User: A leucine on one of the target's loops sits against my nanobody's framework and CDR2. The target is a bacterial cupin fold metalloprotein of the WbuC family.

Target sequence: MKLITFGMVDELIAKAGATSRLRINHNIHESLSDPVQRLFIAAWRSSYFRPHRHPEKSEFAIVIRGLFDVIFFDDDGVVTERISAGPGTDTFAMEIPAGRYHTWIPMAEQSVFFEVKAGPYDPAASLLFAPWSPAEGTAQVKEFQAWLHTARIGERIL

Starting nanobody: QVQLQESGGGLVQPGGSLRLSCAASGSDEYADQDGWYRQAPGKQREPVAISYEEFELQYAEPVKGRFTISRDNAQNKVYLQMNSLKPEDTAVYYCWLIHKEGEENSWGQGTQVTVSS

The predicted pose of the binder on its target:
């Protein structure tokens, strides 16, 4: 039996704050081979999730703490949807379809979501980053992140 | 761009041990995720041991408890300690990383591990 407590979530948030990317995963599954990958992701407001897609797998997510905006894009980087998700909103969970470019934007200082996806996990094959988005750790991230916070349907960063 | 070179493969009897080493050279020593993959004859390449910023270590089920990934950041090396080896562990082993900058996969050339009596 594995019990997940709010104290463990608080510890995960603290650990996330100590990382260079300001986020961290906590896996509940015991191996890469597990057919049901299930994990918590804790993130601070400034954490940058580079827009990406998962070619073959959907992901189910529940926001348990804080607030995220989830943004979807077409192939050219035009915003097609923007969804606020969290305990204080009407939307607390969603399924992200395979193949859709998307990103998570932490809107609260500290936020956590739970994610379920099909295994096995193969990190070399699981992510395709959006080529119009800046890579993590580059100077362009700051301006891109600022745009993401206010981006509306139909907009694209130039 | 990071260049990866594996060493430490070879022939070993069942129950034996090997330690694989991966030296990284190139633009930057920082990786987002790194680890080891393997490819047995006639099979797809599969992840064996993955490290995420040294905080989260994950293993494939068949190797859990027998293999240990570790890293020497000062020498920019990644290791795979393989204990209690079985014939089923026979494969080419590849060092892998995804670099924080550019977020590109980098692969080594592979090192053969053969476990046979």
């Amino acid at each position: 039996m594995k019990l997940i407590t709010f104290g463990m979530v608080d510890e995960l948030i603290a650990k996330a704050g100590a990382t260079s990317r300001l986020r961290i995963n906590h896996n509940i599954h015991e191996s890469l081979s597990d057919p049901v990958q299930r994990l918590f992701i804790a993130a601070w407001r400034s954490s940058y999730f580079r827009p990406h897609r998962h070619p073959e797998k959907s992901e189910f997510a529940i926001v348990i703490r804080g607030l995220f905006d989830v943004i979807f894009f077409d192939d050219d980087g035009v915003v097609t949807e923007r969804i606020s998700a969290g305990p204080g909103t009407d939307t607390f969970a969603m399924e992200i379809p395979a193949g859709r470019y998307h990103t998570w934007i932490p809107m609260a200082e500290q936020s956590v979501f739970f994610e379920v996806k099909a295994g096995p996990y193969d990190p070399a094959a699981s992510l395709l980053f959006a080529p119009w988005s800046p890579a993590e750790g580059t100077a362009q991230v700051k301006e891109f992140q600022a745009w993401l916070h206010t981006a509306r349907i139909g907009e694209r960063i130039l | 761009q990071v260049q990866l070179q594996e060493s430490g493969g070879g022939l070993v009897q069942p129950g034996g041990s090997l330690r694989l080493s991966c030296a990284a050279s190139g633009s930057d020593e920082y990786a987002d995720q790194d680890g080891w993959y393997r490819q047995a004859p006639g099979k797809q390449r599969e992840p064996v041991a993955i490290s995420y910023e040294e905080f989260e270590l994950q293993y494939a089920e068949p190797v859990k408890g027998r293999f240990t990934i570790s890293r020497d950041n000062a020498q920019n090396k990644v290791y795979l300690q393989m204990n209690s080896l079985k014939p089923e562990d026979t494969a080419v082993y590849y060092c892998w990383l995804i670099h924080k900058e550019g977020e590109e996969n980098s692969w080594g050339q592979g090192t053969q591990v053969t476990v046979s009596s």

How should I read changes to this design?

Model: Every structure here is computed, and every effect on binding is a model's judgment of the interface, with nothing measured. Each step is compared with the incumbent, the best design so far. Numbering runs sequentially along each chain, without an antibody scheme, so your leucine is target L32.

User: What does I to Y at position 98 do?

Model: It is predicted to weaken binding. In CDR3, I98 only grazes target F129, whereas the tyrosine packs against it, and binder E103 adds packing on target R50. However, binder Q33 loses its hydrogen bond to target Y121, and binder Y52 its packing on target R21. Those losses may outweigh the gains, and the starting design stays.

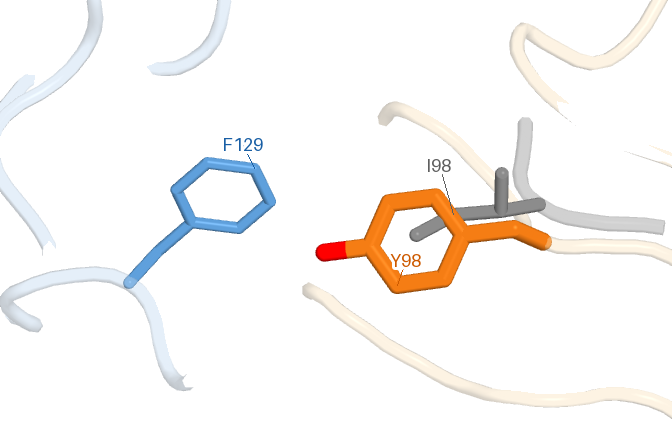
I to Y at position 98 beside target F129, with the old side chain gray, the new one orange and target residues blue. In every panel, a dashed line is a polar contact in that particular model; only those that persist from model to model count as bonds in the text.

User: And D to L at position 32?

Model: Computed binding goes up, making this the incumbent. The CDR1 aspartate forms a salt bridge with target R21, while the leucine packs on target F129. Covering an aromatic ring with a nonpolar side chain is plausibly worth more here than a charge pair that competes with water.

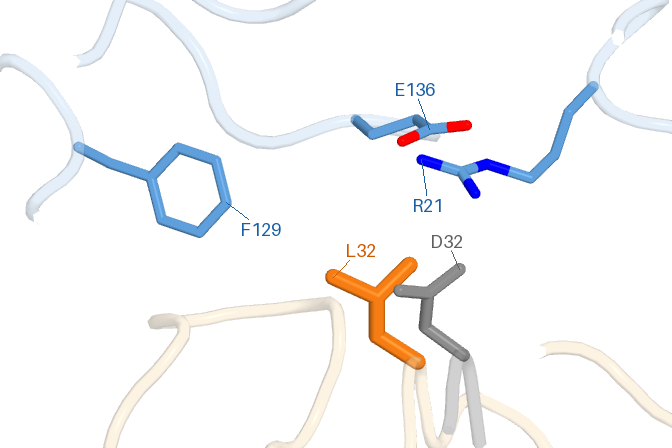
D to L at position 32, with target R21, F129 and E136.

User: What about F to V at position 55?

Model: Predicted binding is unchanged, so the mutation is not kept. In CDR2, F55 lies against target T19 and I24, and the smaller valine retains only I24. The ring's extra reach appears dispensable.

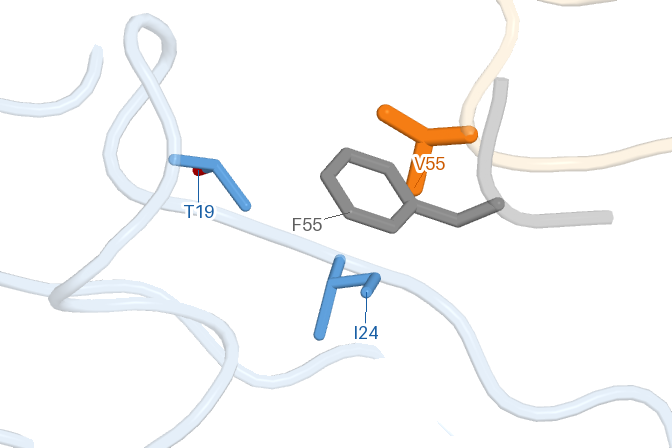
F to V at position 55, with target T19 and I24.

User: Suppose I to Y at position 98 comes with E to D at position 103?

Model: Computed binding holds level, and the incumbent stays. Binder Y98 packs on target F129, where the isoleucine has no lasting contact. Shortening binder E103 removes its salt bridge to target R50 and most of its contact with F129. The changes may offset each other.

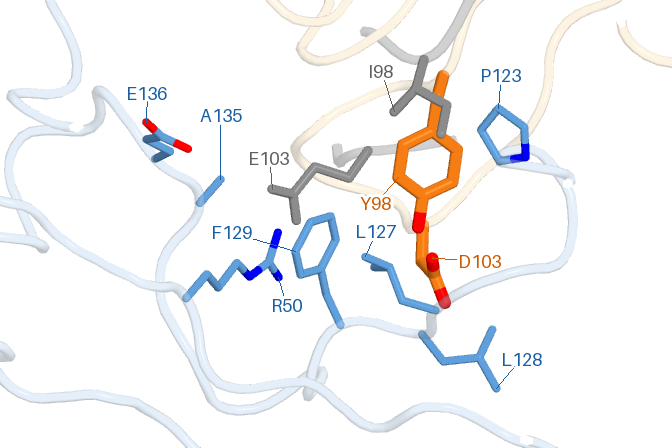
E to D at position 103 and I to Y at position 98, with target residues including R50 and F129.

User: How about Y to T at position 52 with Y to H at position 59?

Model: There is no predicted gain or loss, and neither is kept. Binder Y52 only brushes target R21 in the incumbent, so threonine gives up little by losing touch. Binder position 59 bonds to target L32 backbone to backbone, which histidine does just as tyrosine does.

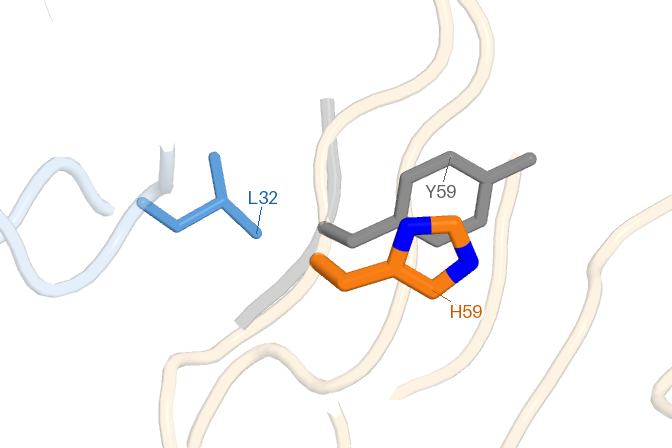
Y to H at position 59, with target L32.

User: And Y to T at position 52 with E to Y at position 103?

Model: This pair is predicted to boost binding and becomes the incumbent. Binder T52 again makes no stable contact. Position 103 trades target R50 and F129 for packing on target L127 and L128, nonpolar partners that suit a ring. Binder E54 also gains a hydrogen bond to target N25. The new packing is a plausible cause, though neither mutation is tested alone.

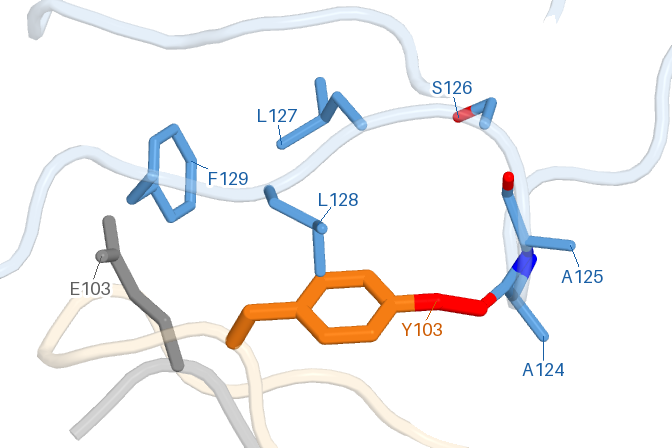
E to Y at position 103 near target L127, L128 and F129, with the old binder laid onto the new pose.

User: What follows from H to L at position 99 and K to D at position 100?

Model: A large predicted loss, so both are dropped. In the incumbent's CDR3, H99 skims target F129, and the backbone of K100 hydrogen bonds to target R50. The variant cannot be placed reliably, leaving no new contacts to interpret. An aspartate near target E136 might be repelled, but that is conjecture.

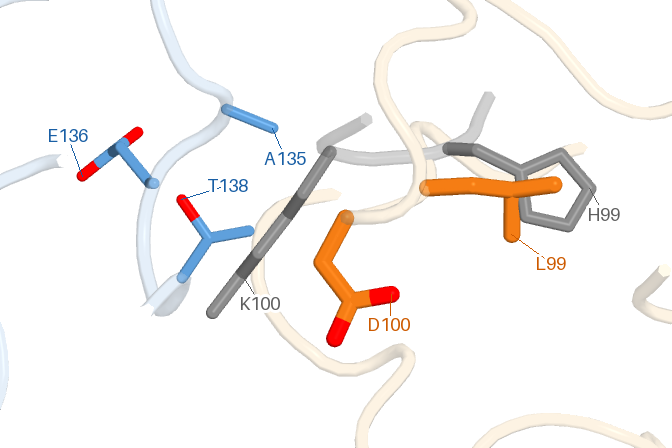
K to D at position 100 and H to L at position 99, with target A135, E136 and T138.

User: What about Q to I at position 33?

Model: Predicted binding is sharply reduced, and the glutamine stays. This CDR1 residue hydrogen bonds to target Y121, which isoleucine's side chain cannot do, and it hardly reaches the tyrosine. Binder P47, E54 and K64 also lose contacts, with target P123, N25 and E30 respectively. Since the mutation comes alone, the result suggests that Q33 helps seat the wider interface.

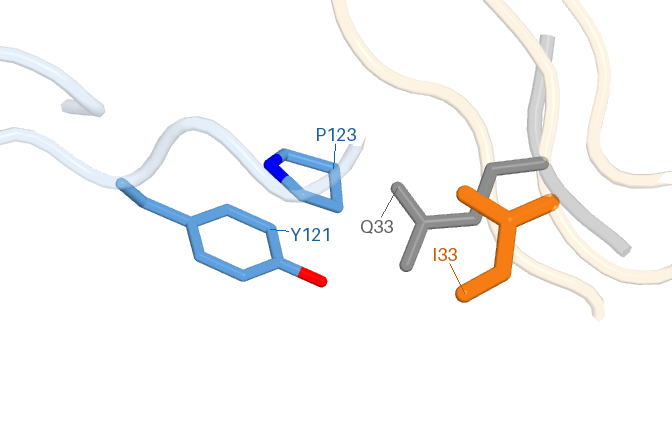
Q to I at position 33, with target Y121 and P123.

User: Take L to Y at position 32, I to L at position 50 and K to I at position 100.

Model: Together they are predicted to diminish binding and are discarded. Binder Y32 adds target R21 and L127 to F129, binder L50 adds target Y121 to L32 and P123, and binder I100 packs on target E136 instead of bonding to R50. Meanwhile, framework P47 lifts off target L32 and P123, and binder E54 gains packing on target T19 but loses its N25 bond. Extra local packing may come at the expense of the overall fit.

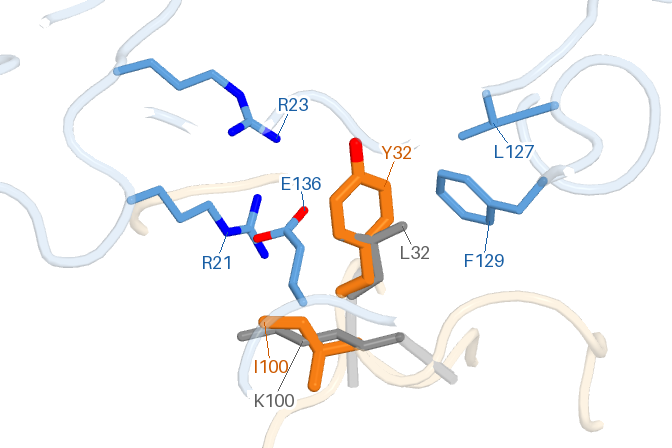
L to Y at position 32 and K to I at position 100, with target R21, L127, F129 and E136.

User: And E to D at position 54 with W to D at position 96?

Model: Computed binding goes down steeply, so the incumbent stands. Binder E54 forms salt bridges with target R21 and R23 and a hydrogen bond with N25, while binder W96 covers target P123 and A124. No trustworthy arrangement emerges for the variant. Putting a charge against that nonpolar patch is a likely cost, although the two effects cannot be separated.

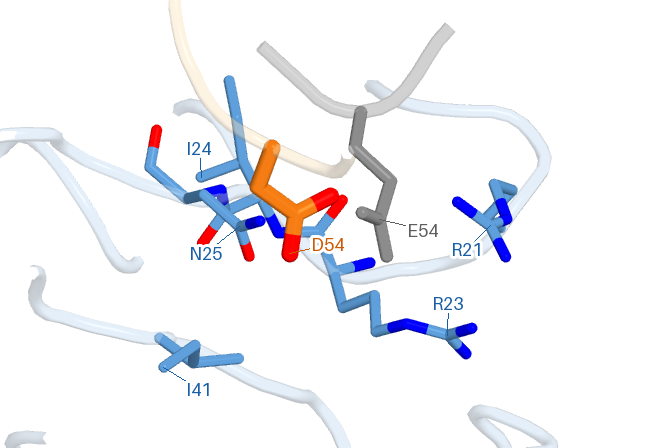
E to D at position 54 near target R21, R23 and N25, with the variant laid onto the earlier design's pose.

User: What about E to I at position 29, Q to E at position 58 and K to A at position 100?

Model: The set brings a predicted loss and is not kept. Binder position 29 stays clear of the target either way. Binder E58 retains the glutamine's contacts with target N27 and L32 and adds a hydrogen bond to H29. Binder A100 loses the backbone bond to target R50, only grazing E136, and binder E54 loses its N25 bond. These contacts do not single out a cause.

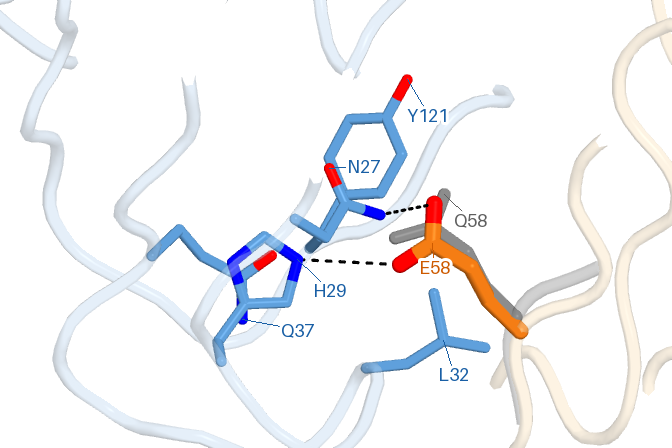
Q to E at position 58, with target N27, H29 and L32.

User: How do E to I at position 54, F to Y at position 55 and Y to V at position 103 fare?

Model: They are predicted to weaken binding, and none carries forward. Binder I54 packs on target I24 and N25 but cannot pair with the arginines. Position 55 has no persistent contact before or after. Binder V103 leaves target L127 and L128 and merely skims R50 and F129, while binder K64 stops packing on target E30. Giving up both salt bridges and packing, with little in return, may explain it.

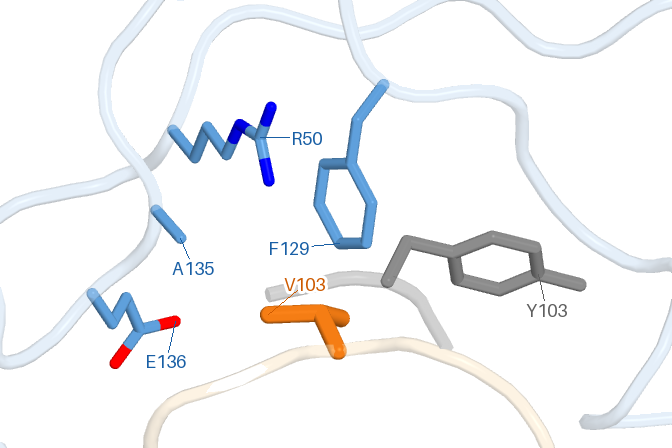
Y to V at position 103 near target R50 and F129, with the old binder laid onto the new pose.

User: And Q to L at position 58, Y to K at position 59 and Y to F at position 103?

Model: Predicted binding is greatly reduced, leaving the incumbent in place. Binder L58 still packs on target L32 but cannot hydrogen bond to N27, and K59 keeps the backbone bond. Binder F103 moves from the target's leucines to F129. Contacts appear with target R21 and S20, but binder P47, E54 and K64 each lose one. Removing the polar group at position 58 may contribute, though it is not isolated.

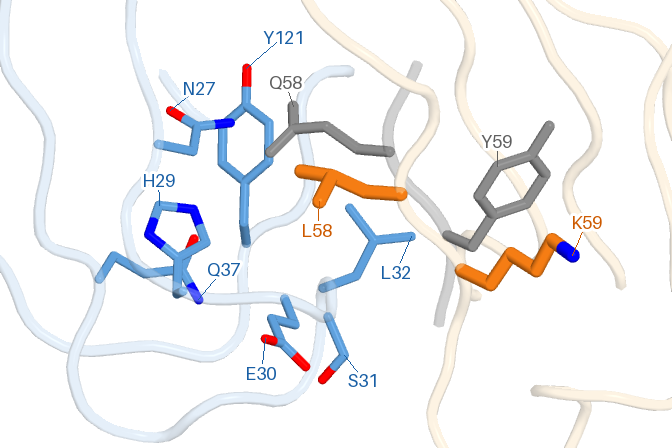
Q to L at position 58 and Y to K at position 59, with target N27, E30 and L32.

User: What about T to E at position 52, E to G at position 54 and Y to D at position 103?

Model: The combination is predicted to strengthen binding and becomes the incumbent. Binder E52 forms a salt bridge with target R21, while G54 gives up the glutamate's contacts and just brushes target I24. Binder F55 now packs on I24. Binder D103 leaves the target's leucines and scarcely meets F129, and binder K64 loses its packing on target E30. Perhaps position 52 serves R21 better while flexible glycine lets CDR2 settle, but the credit belongs to the set.

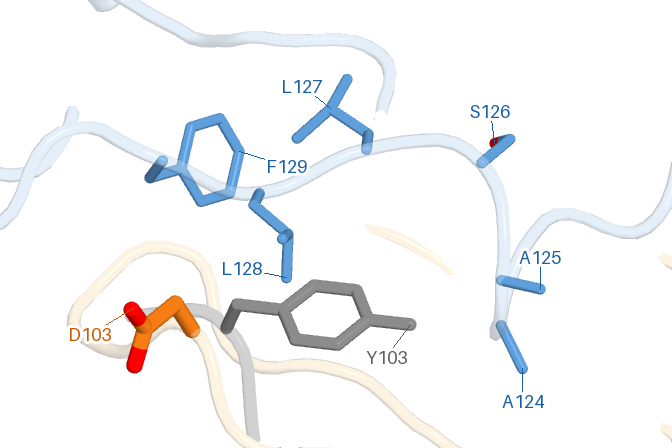
Y to D at position 103, with target L127, L128 and F129.

User: And K to A at position 100 with E to N at position 101?

Model: Predicted binding is unchanged, so both are set aside. Binder A100 keeps the bond to target R50, which uses the backbone and needs no lysine. Binder N101 touches target A135 more lightly than the glutamate, and binder E53 gains packing on target R21. Neither original side chain seems essential.

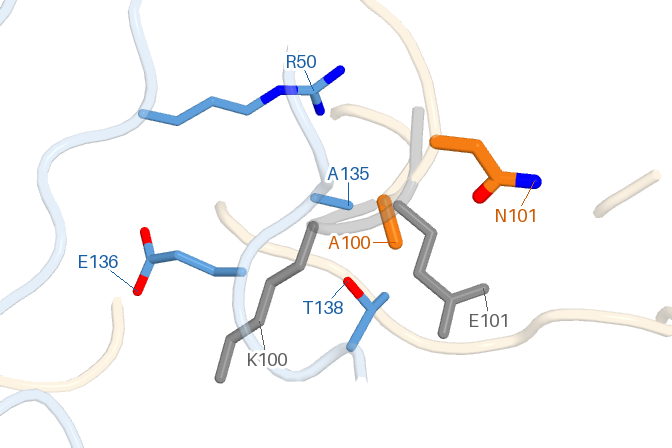
K to A at position 100 and E to N at position 101, with target R50, A135 and E136.

User: What about F to V at position 55, I to Y at position 98 and N to Q at position 105?

Model: Computed binding stays about level, and the incumbent remains. Binder F55 spans target R23, I24 and N25, whereas valine reaches only N25. Binder Y98 again packs on target F129, and Q105 preserves the asparagine's hold on target A124. Binder G54 gains a backbone bond to N25 and E53 packs on R21, while binder Q58 loses its bond to target H29. The exchanges appear to balance.

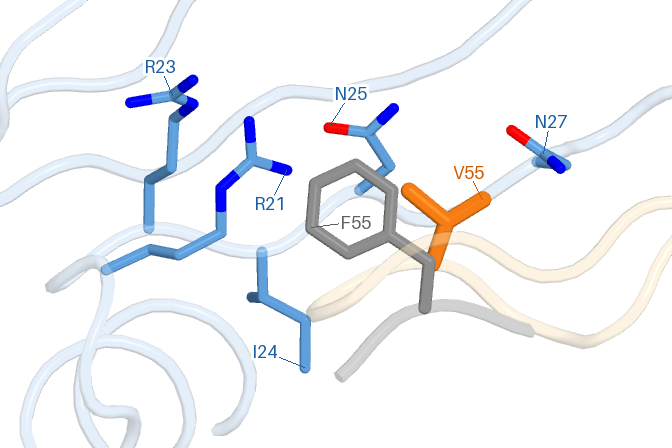
F to V at position 55, with target R23, I24 and N25.

User: And W to I at position 96 with I to V at position 98?

Model: Computed binding goes down, and neither is kept. Binder W96 packs on target P123 and A124, but isoleucine hardly reaches A124. Binder V98 grazes those two residues instead of target F129. The smaller side chains probably leave uncovered a surface that the broad tryptophan ring fits.

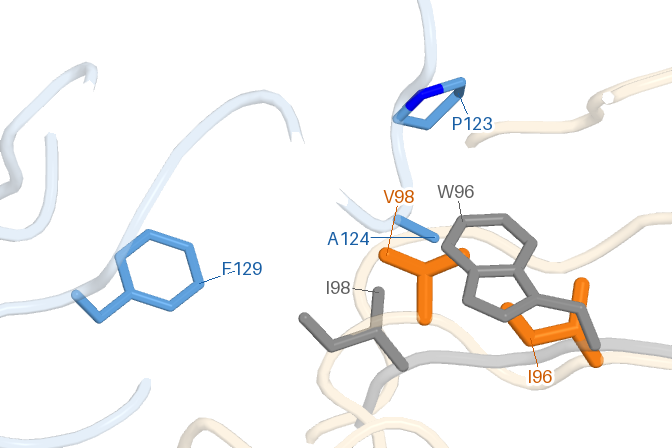
W to I at position 96 and I to V at position 98, with target P123, A124 and F129.

User: Which design is best overall?

Model: The one carrying binder L32, E52, G54 and D103. Its predicted binding is greatly improved over the start, and its interface is modelled with confidence.

Final nanobody: QVQLQESGGGLVQPGGSLRLSCAASGSDEYALQDGWYRQAPGKQREPVAISEEGFELQYAEPVKGRFTISRDNAQNKVYLQMNSLKPEDTAVYYCWLIHKEGDENSWGQGTQVTVSS

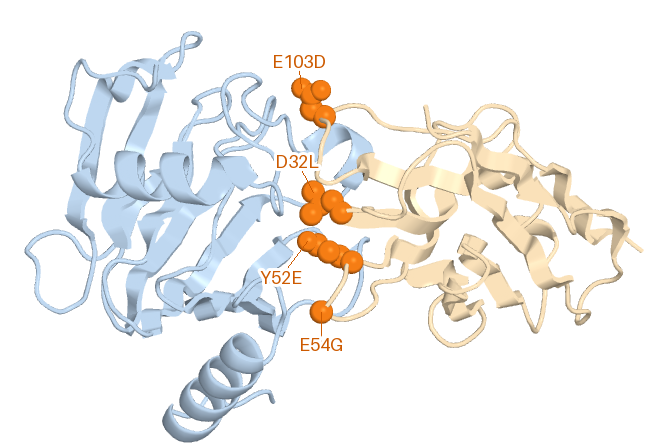
The whole final complex, with the target pale blue, the binder pale orange and side chains that differ from the start as orange spheres.

User: So what does this target want from a binder?

Model: The predictions favor a firm hold on target Y121 through A124. That means a hydrogen-bonding glutamine at binder position 33 and probably a large aromatic at 96, supported by Y37, N105 and W107. Target L32 takes nonpolar packing from binder P47 and I50, with polar Q58, E61 and K64 bonding to residues around it. Leucine is preferred to aspartate at binder position 32, against target F129. An acid facing target R21 also features, best so far as E52 alongside G54 and D103.

Binder positions 55, 59 and 101 look more tolerant, and position 103 appears to depend on context. The predictions argue against a nonpolar residue at 33 and, less directly, against shrinking or charging 96 or removing the polar group at 58. They also discourage added bulk that gains a local contact while loosening others, as tyrosine alone at 98 does in the starting design.